Mutations in an antibody Fv directed at a cyclic nucleotide-binding domain-containing protein from Aciditerrimonas ferrireducens

Target sequence: MASTADLDLRQHWLFEGLSAKEERALRRVGSLRELPARSVLYEEGGPGDEMAVILEGTVAIRRNGRLLARVGPGDTVGELAVLDGEPRSASVVALTDLRLLTFPRRAVRDLLDQEPGLAGKLLAALARRLRDADRRAYD

Starting Fv (VH and VL, each numbered sequentially): VH: EVQLQQSGPELVKPGASVKISCKASGYIEFYDSFNWMKQSPEKSLEWIGEIFLISGYTTDNQKFKAKATLTVDKSSSTAYMQLKSLTSEDSAVYYCARVPLDYWGQGTSVTVSS VL: DIVLTQSPASLAVSLGQRATISCRASESVELLKIDLLQWYQQKPGQPPKVLIYAADQLESGVPARFSGSGSGTDFSLNIHPVEEDDIAMYFCQQDASYNLTFGGGTKLEIK

All structures and binding outcomes here were predicted by computation, and none was measured.

1. The first candidate, VL Y98L in CDR-L3, was predicted to bind better than the starting design. Like tyrosine, leucine lay against target Thr58, Leu95 and Thr96 and made a backbone hydrogen bond to Arg70. The pose shifted, taking VH Phe30 from target Arg129 to Gln11, His12 and Asp75, so the smaller side chain may have let the Fv settle differently. This became the working design.

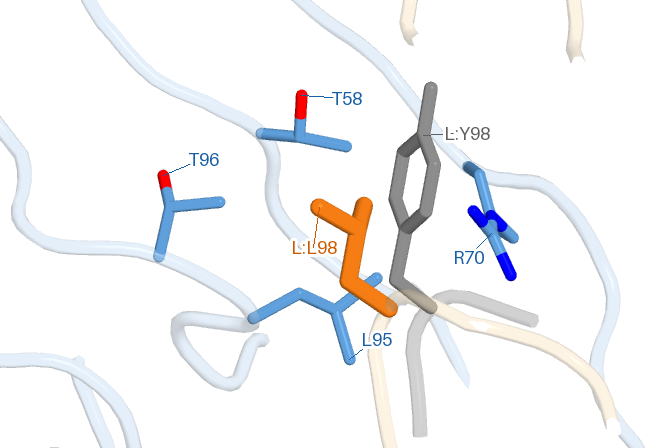
VL Y98L beside target Thr58, Arg70, Leu95 and Thr96, with the old side chain gray, the new one orange and target residues blue. Each close-up shows one of several predicted models, with close polar atoms joined by dashes; the text follows the consensus of the predictions, so the two can differ.

2. With VL D95E, also in CDR-L3, the Fv was predicted to bind worse. Aspartate had formed a salt bridge and a backbone hydrogen bond with target Arg62, whereas glutamate, in a shifted pose, kept only the contact with Leu67. The charge was unchanged, suggesting that the extra methylene spoiled the geometry. Aspartate was retained.

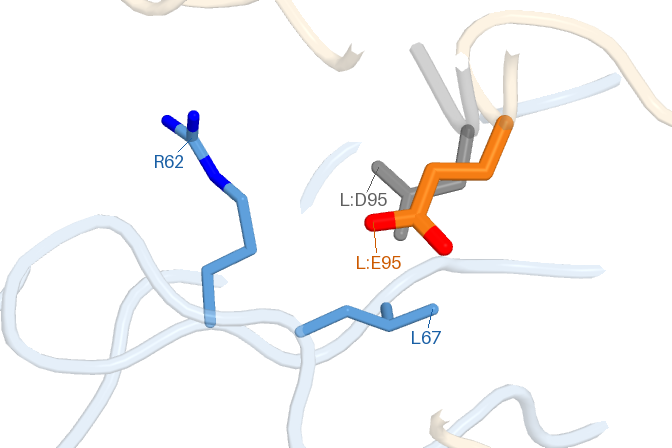
VL D95E with target Arg62 and Leu67.

3. VH F52Q in CDR-H2 left predicted binding about the same. The ring's packing on target Arg70 and Val71 gave way to a hydrogen bond with the Arg70 backbone, and the Fv moved. Polar contact may have compensated for lost packing. The mutation was not adopted.

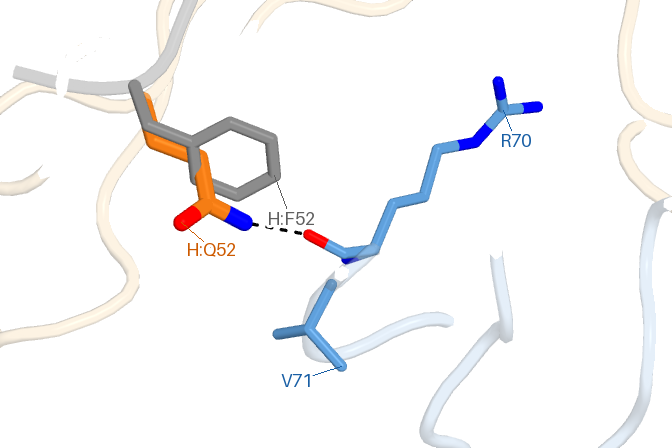
VH F52Q with target Arg70 and Val71, the old binder superposed on the new pose.

4. The candidate carrying VH P100L in CDR-H3 was predicted to bind much worse and was discarded. Proline had rested against target Leu67, but with leucine the Fv could not be placed reliably. Proline restricts the backbone and may have held this short loop in shape.

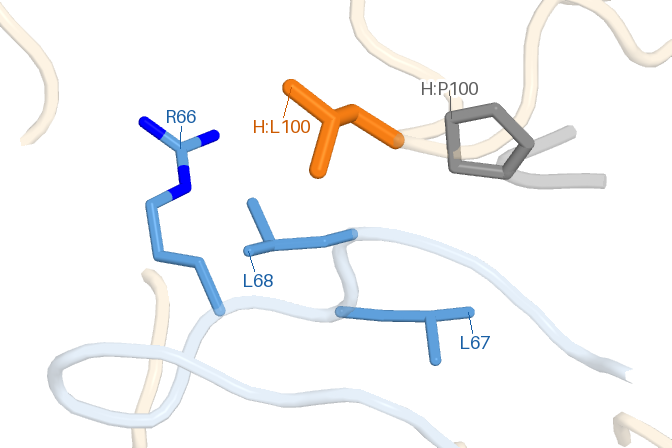
VH P100L with target Arg66, Leu67 and Leu68.

5. VH E29P and F30V in CDR-H1, together with VH V99T in CDR-H3, gave a candidate predicted to bind worse. Proline forfeited the salt bridge from VH Glu29 to target Arg129. VH Val30 contacted that arginine instead of the Gln11, His12, Gly74 and Asp75 patch, and VH Thr99 kept target Leu67 and Ala69 but lost Arg70. Any of these losses could have contributed, and none of the mutations was kept.

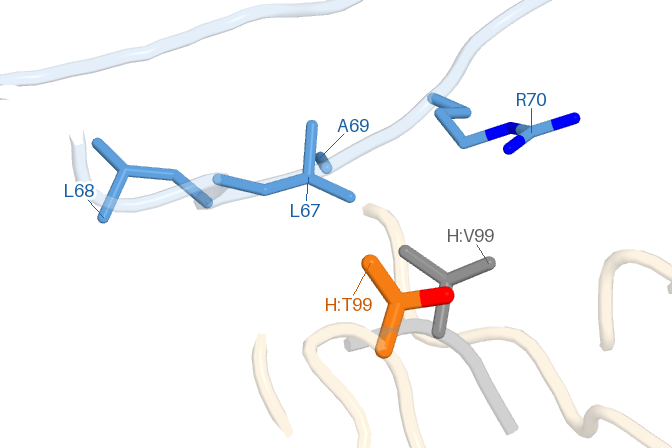
VH V99T with target Leu67, Leu68, Ala69 and Arg70.

6. VH P100D was predicted to bind much worse. Aspartate gained a salt bridge to target Arg66, but the Leu67 contact disappeared and the pose changed. Since both a hydrophobic and an acidic replacement had fared poorly, the shape of proline itself probably mattered, and it stayed.

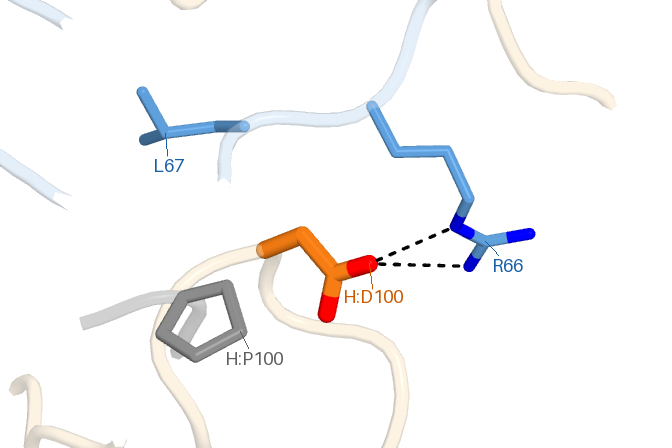
VH P100D with target Arg66 and Leu67.

7. Combining VH Y27D, F52W and Y57M produced a candidate predicted to bind worse, which was set aside. VH Asp27 lacked tyrosine's contacts with target Asp132 and Arg136. In CDR-H2, tryptophan preserved packing on target Arg70 and Val71, while methionine held Pro73 but not Met1. The individual effects could not be separated.

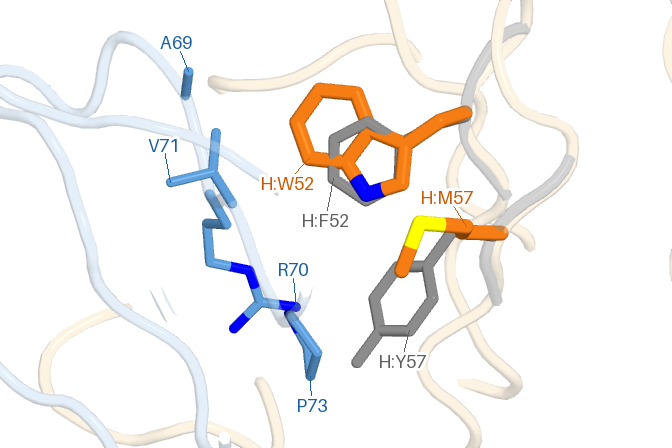
VH F52W and Y57M with target Ala69, Arg70, Val71 and Pro73, the old binder superposed on the new pose.

8. VH Y27F in CDR-H1 made little difference to predicted binding and was not kept. Without the hydroxyl, the residue no longer met target Asp132 and Arg136, and VH Phe30 also left target Gln11, His12 and Asp75. Neither set of contacts therefore seemed essential.

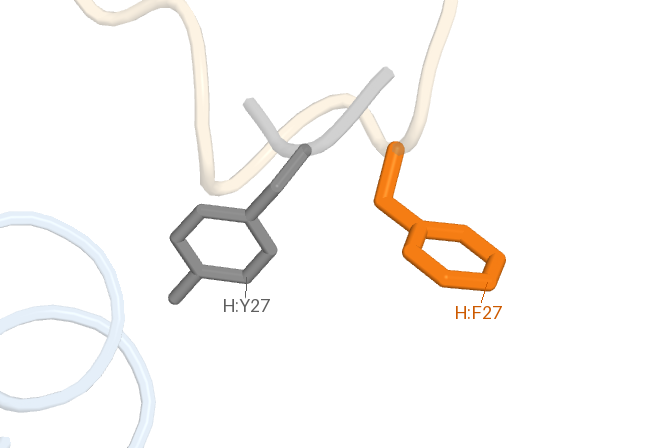
VH Y27F, with no target residue near enough to draw and the old binder superposed on the new pose.

9. A candidate with VH V99I, VL Y53M and VL L98E was predicted to bind much worse and was dropped. No dependable pose emerged. The original residues had touched target Leu67, Ala69 and Arg70 (VH Val99), Arg66 (framework VL Tyr53), and Thr58, Leu95 and Thr96 (VL Leu98). Placing a charge against target Leu95 may have been costly, although this was not tested alone.

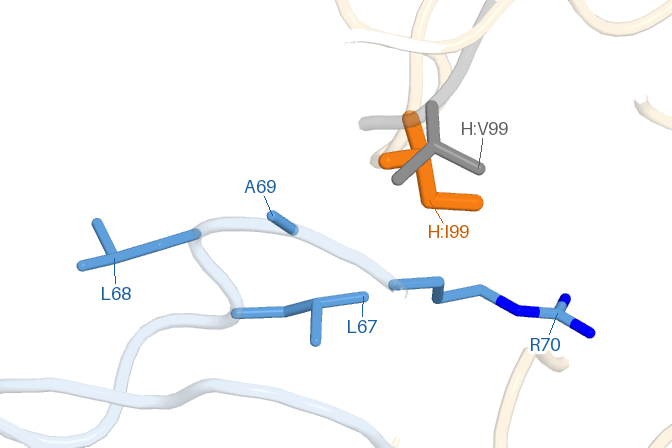
VH V99I with target Leu67, Leu68, Ala69 and Arg70.

10. Predicted binding was essentially unchanged by VL L32Q in CDR-L1. Leucine had touched target Val40 and Glu43, and glutamine kept only Val40, while neighboring VL Glu30 and Leu31 picked up target Arg38. The site appeared to tolerate a polar side chain, but the working design kept leucine.

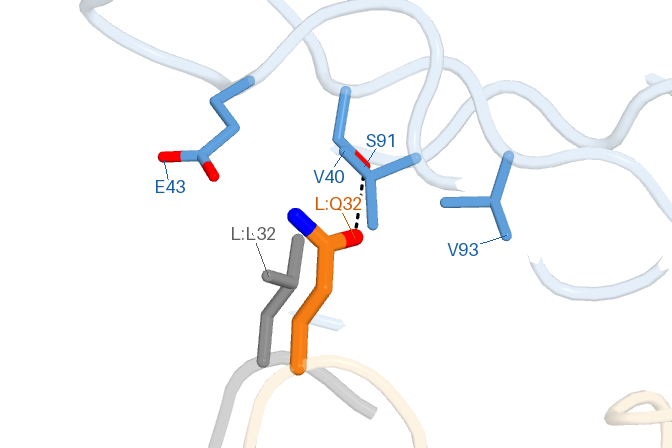
VL L32Q with target Val40, Glu43, Ser91 and Val93.

11. When VH Y27K, VH Y57W and VL E59Q were introduced together, the Fv was predicted to bind worse. Lysine found no stable partner, and tryptophan retained target Pro73 without Met1. In CDR-L2, glutamine reduced the salt bridge with target Arg66 to a hydrogen bond. Added positive charge plausibly suited this arginine-rich surface poorly, though no mutation was isolated. All were discarded.

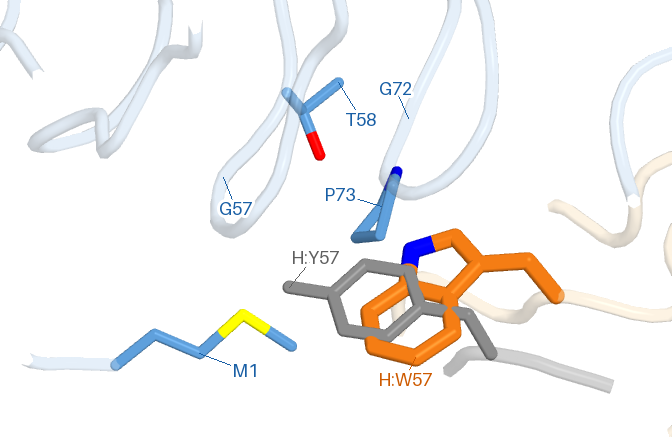
VH Y57W with target Met1, Gly57, Thr58, Gly72 and Pro73.

12. The next candidate contained VH F30Y, VH Y57M and VL A54L and was predicted to bind worse. VH Tyr30 lay against target Trp13 and Arg129, away from phenylalanine's patch, and methionine again kept only Pro73. In CDR-L2, leucine added target Arg66 to alanine's Gly65 contact, but VL Ile34 and Leu36 lost their contacts with the target's Asn64–Gly65 loop. Crowding there was one possible cause. The working design stood.

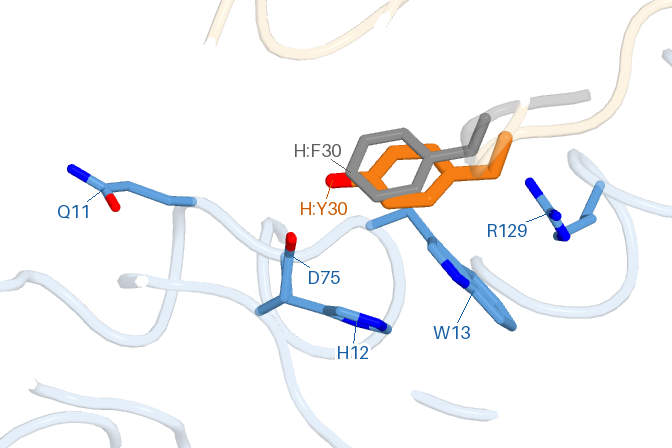
VH F30Y with target Gln11, His12, Trp13, Asp75 and Arg129, the old binder superposed on the new pose.

13. VH E50D, VH Y57K and VL L98K together were predicted to bind much worse. The pose shifted, although the shorter acid in CDR-H2 still paired with target Arg70. VH Lys57 traded packing for a hydrogen bond to the target Pro73 backbone, and VL Lys98 lost target Thr58 and Leu95. Lysines near Arg70 may have added repulsion to the loss of packing. Nothing was carried forward.

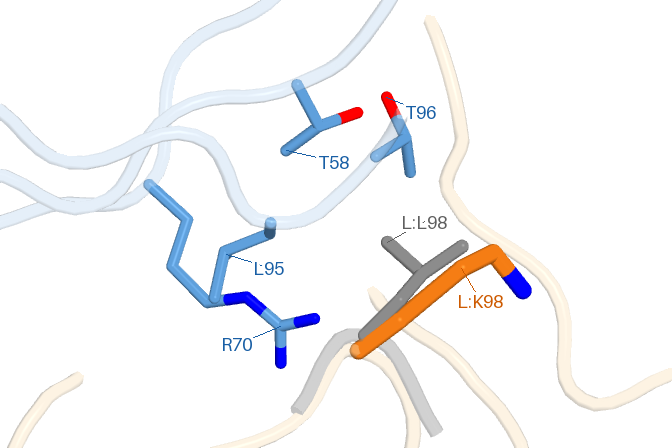
VL L98K with target Thr58, Arg70, Leu95 and Thr96.

14. The single CDR-L1 mutation VL I34Y was predicted to bind better. Both side chains sat against target Asn64 and Gly65, so the contacts alone did not explain the gain. A flat ring may cover the backbone exposed at glycine more fully than a branched chain does. Tyrosine entered the working design.

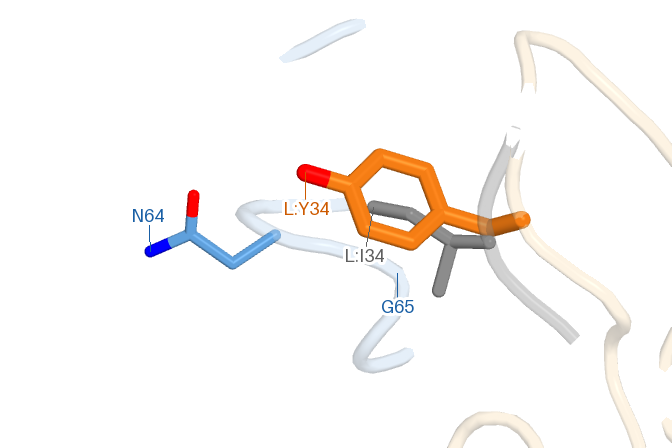
VL I34Y with target Asn64 and Gly65.

15. With VL L32N, the Fv was predicted to bind about as well as the working design. Asparagine kept target Val40, reached Val93 and hydrogen-bonded to Glu43, which leucine had merely touched. As with glutamine, polarity was accommodated without evident benefit, and leucine remained.

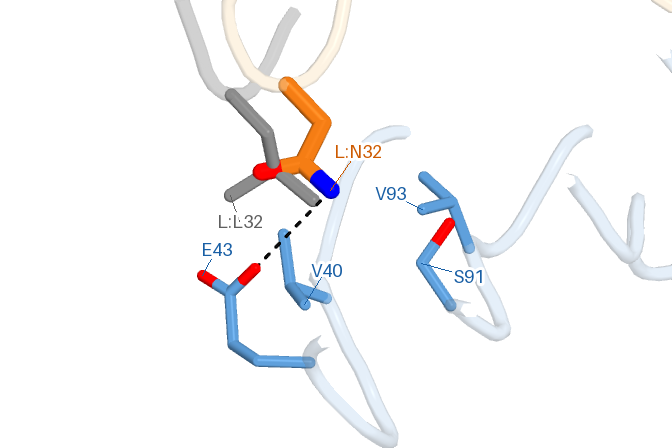
VL L32N with target Val40, Glu43, Ser91 and Val93.

16. A candidate combining VH Y31R, VL A96F and VL L98I was predicted to bind better. In CDR-H1, tyrosine had rested on target Ala69, whereas arginine lay against Val71, formed a salt bridge with Asp75 and hydrogen-bonded to the Thr76 backbone. In CDR-L3, phenylalanine packed on target Arg38, which alanine had only grazed, and isoleucine reproduced leucine's contacts. VL Glu27 also gained a salt bridge to target Arg38. The new interactions plausibly accounted for the gain, but no single mutation could be credited. All three joined the working design.

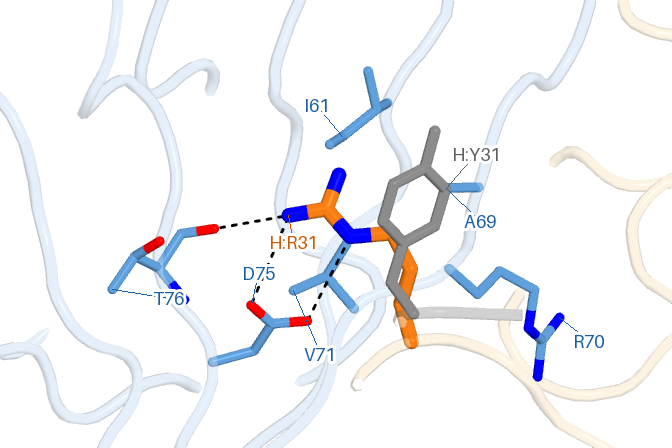
VH Y31R with target Ile61, Ala69, Arg70, Val71, Asp75 and Thr76.

17. VL I98T had no appreciable effect on predicted binding. Threonine kept the backbone hydrogen bond to target Arg70 but lost the packing on Thr58, Leu95 and Thr96, while VL Leu100 gained contact with target Arg70. That packing was apparently dispensable or compensated here. Isoleucine was retained.

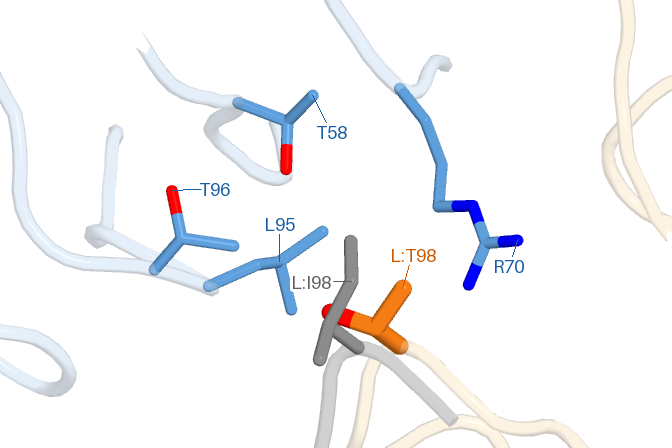
VL I98T with target Thr58, Arg70, Leu95 and Thr96.

The best design overall was candidate 16, which differed from the start by VH Y31R and VL I34Y, A96F and Y98I. It was predicted to bind much better than the starting Fv, with a confidently modelled interface.

Final sequence: VH: EVQLQQSGPELVKPGASVKISCKASGYIEFRDSFNWMKQSPEKSLEWIGEIFLISGYTTDNQKFKAKATLTVDKSSSTAYMQLKSLTSEDSAVYYCARVPLDYWGQGTSVTVSS VL: DIVLTQSPASLAVSLGQRATISCRASESVELLKYDLLQWYQQKPGQPPKVLIYAADQLESGVPARFSGSGSGTDFSLNIHPVEEDDIAMYFCQQDFSINLTFGGGTKLEIK

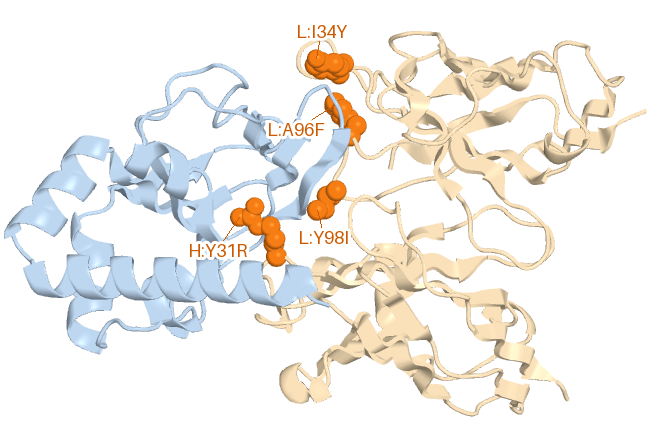
The whole final complex, with the target pale blue, the binder pale orange and side chains that differ from the start as orange spheres.

The predictions favored a binder that covered the target's strands and loop from Arg62 to Thr76 and met its arginines with acids. VL Asp95 paired with target Arg62, where the longer glutamate did worse. VH Glu50 paired with target Arg70, VL Glu59 and VH Asp102 with Arg66, VL Glu27 with Arg38, and VH Glu29 with Arg129 and Arg136, although these pairs were not tested individually.

For packing, the models favored proline at VH 100 against target Leu67, tyrosine at VL 34 over target Asn64 and Gly65, and a modest, uncharged side chain at VL 98 beside target Leu95. Arginine at VH 31 facing target Asp75 and phenylalanine at VL 96 on target Arg38 were supported only as part of a combination. VL 32 and VH 52 accepted amides without predicted gain.

The clearest changes to avoid were replacing VH Pro100 and lengthening VL Asp95. Candidates that put a charge at VL 98 or replaced VH Phe30 or Tyr57 were also predicted to bind worse, but each carried other mutations, so those cautions were less certain.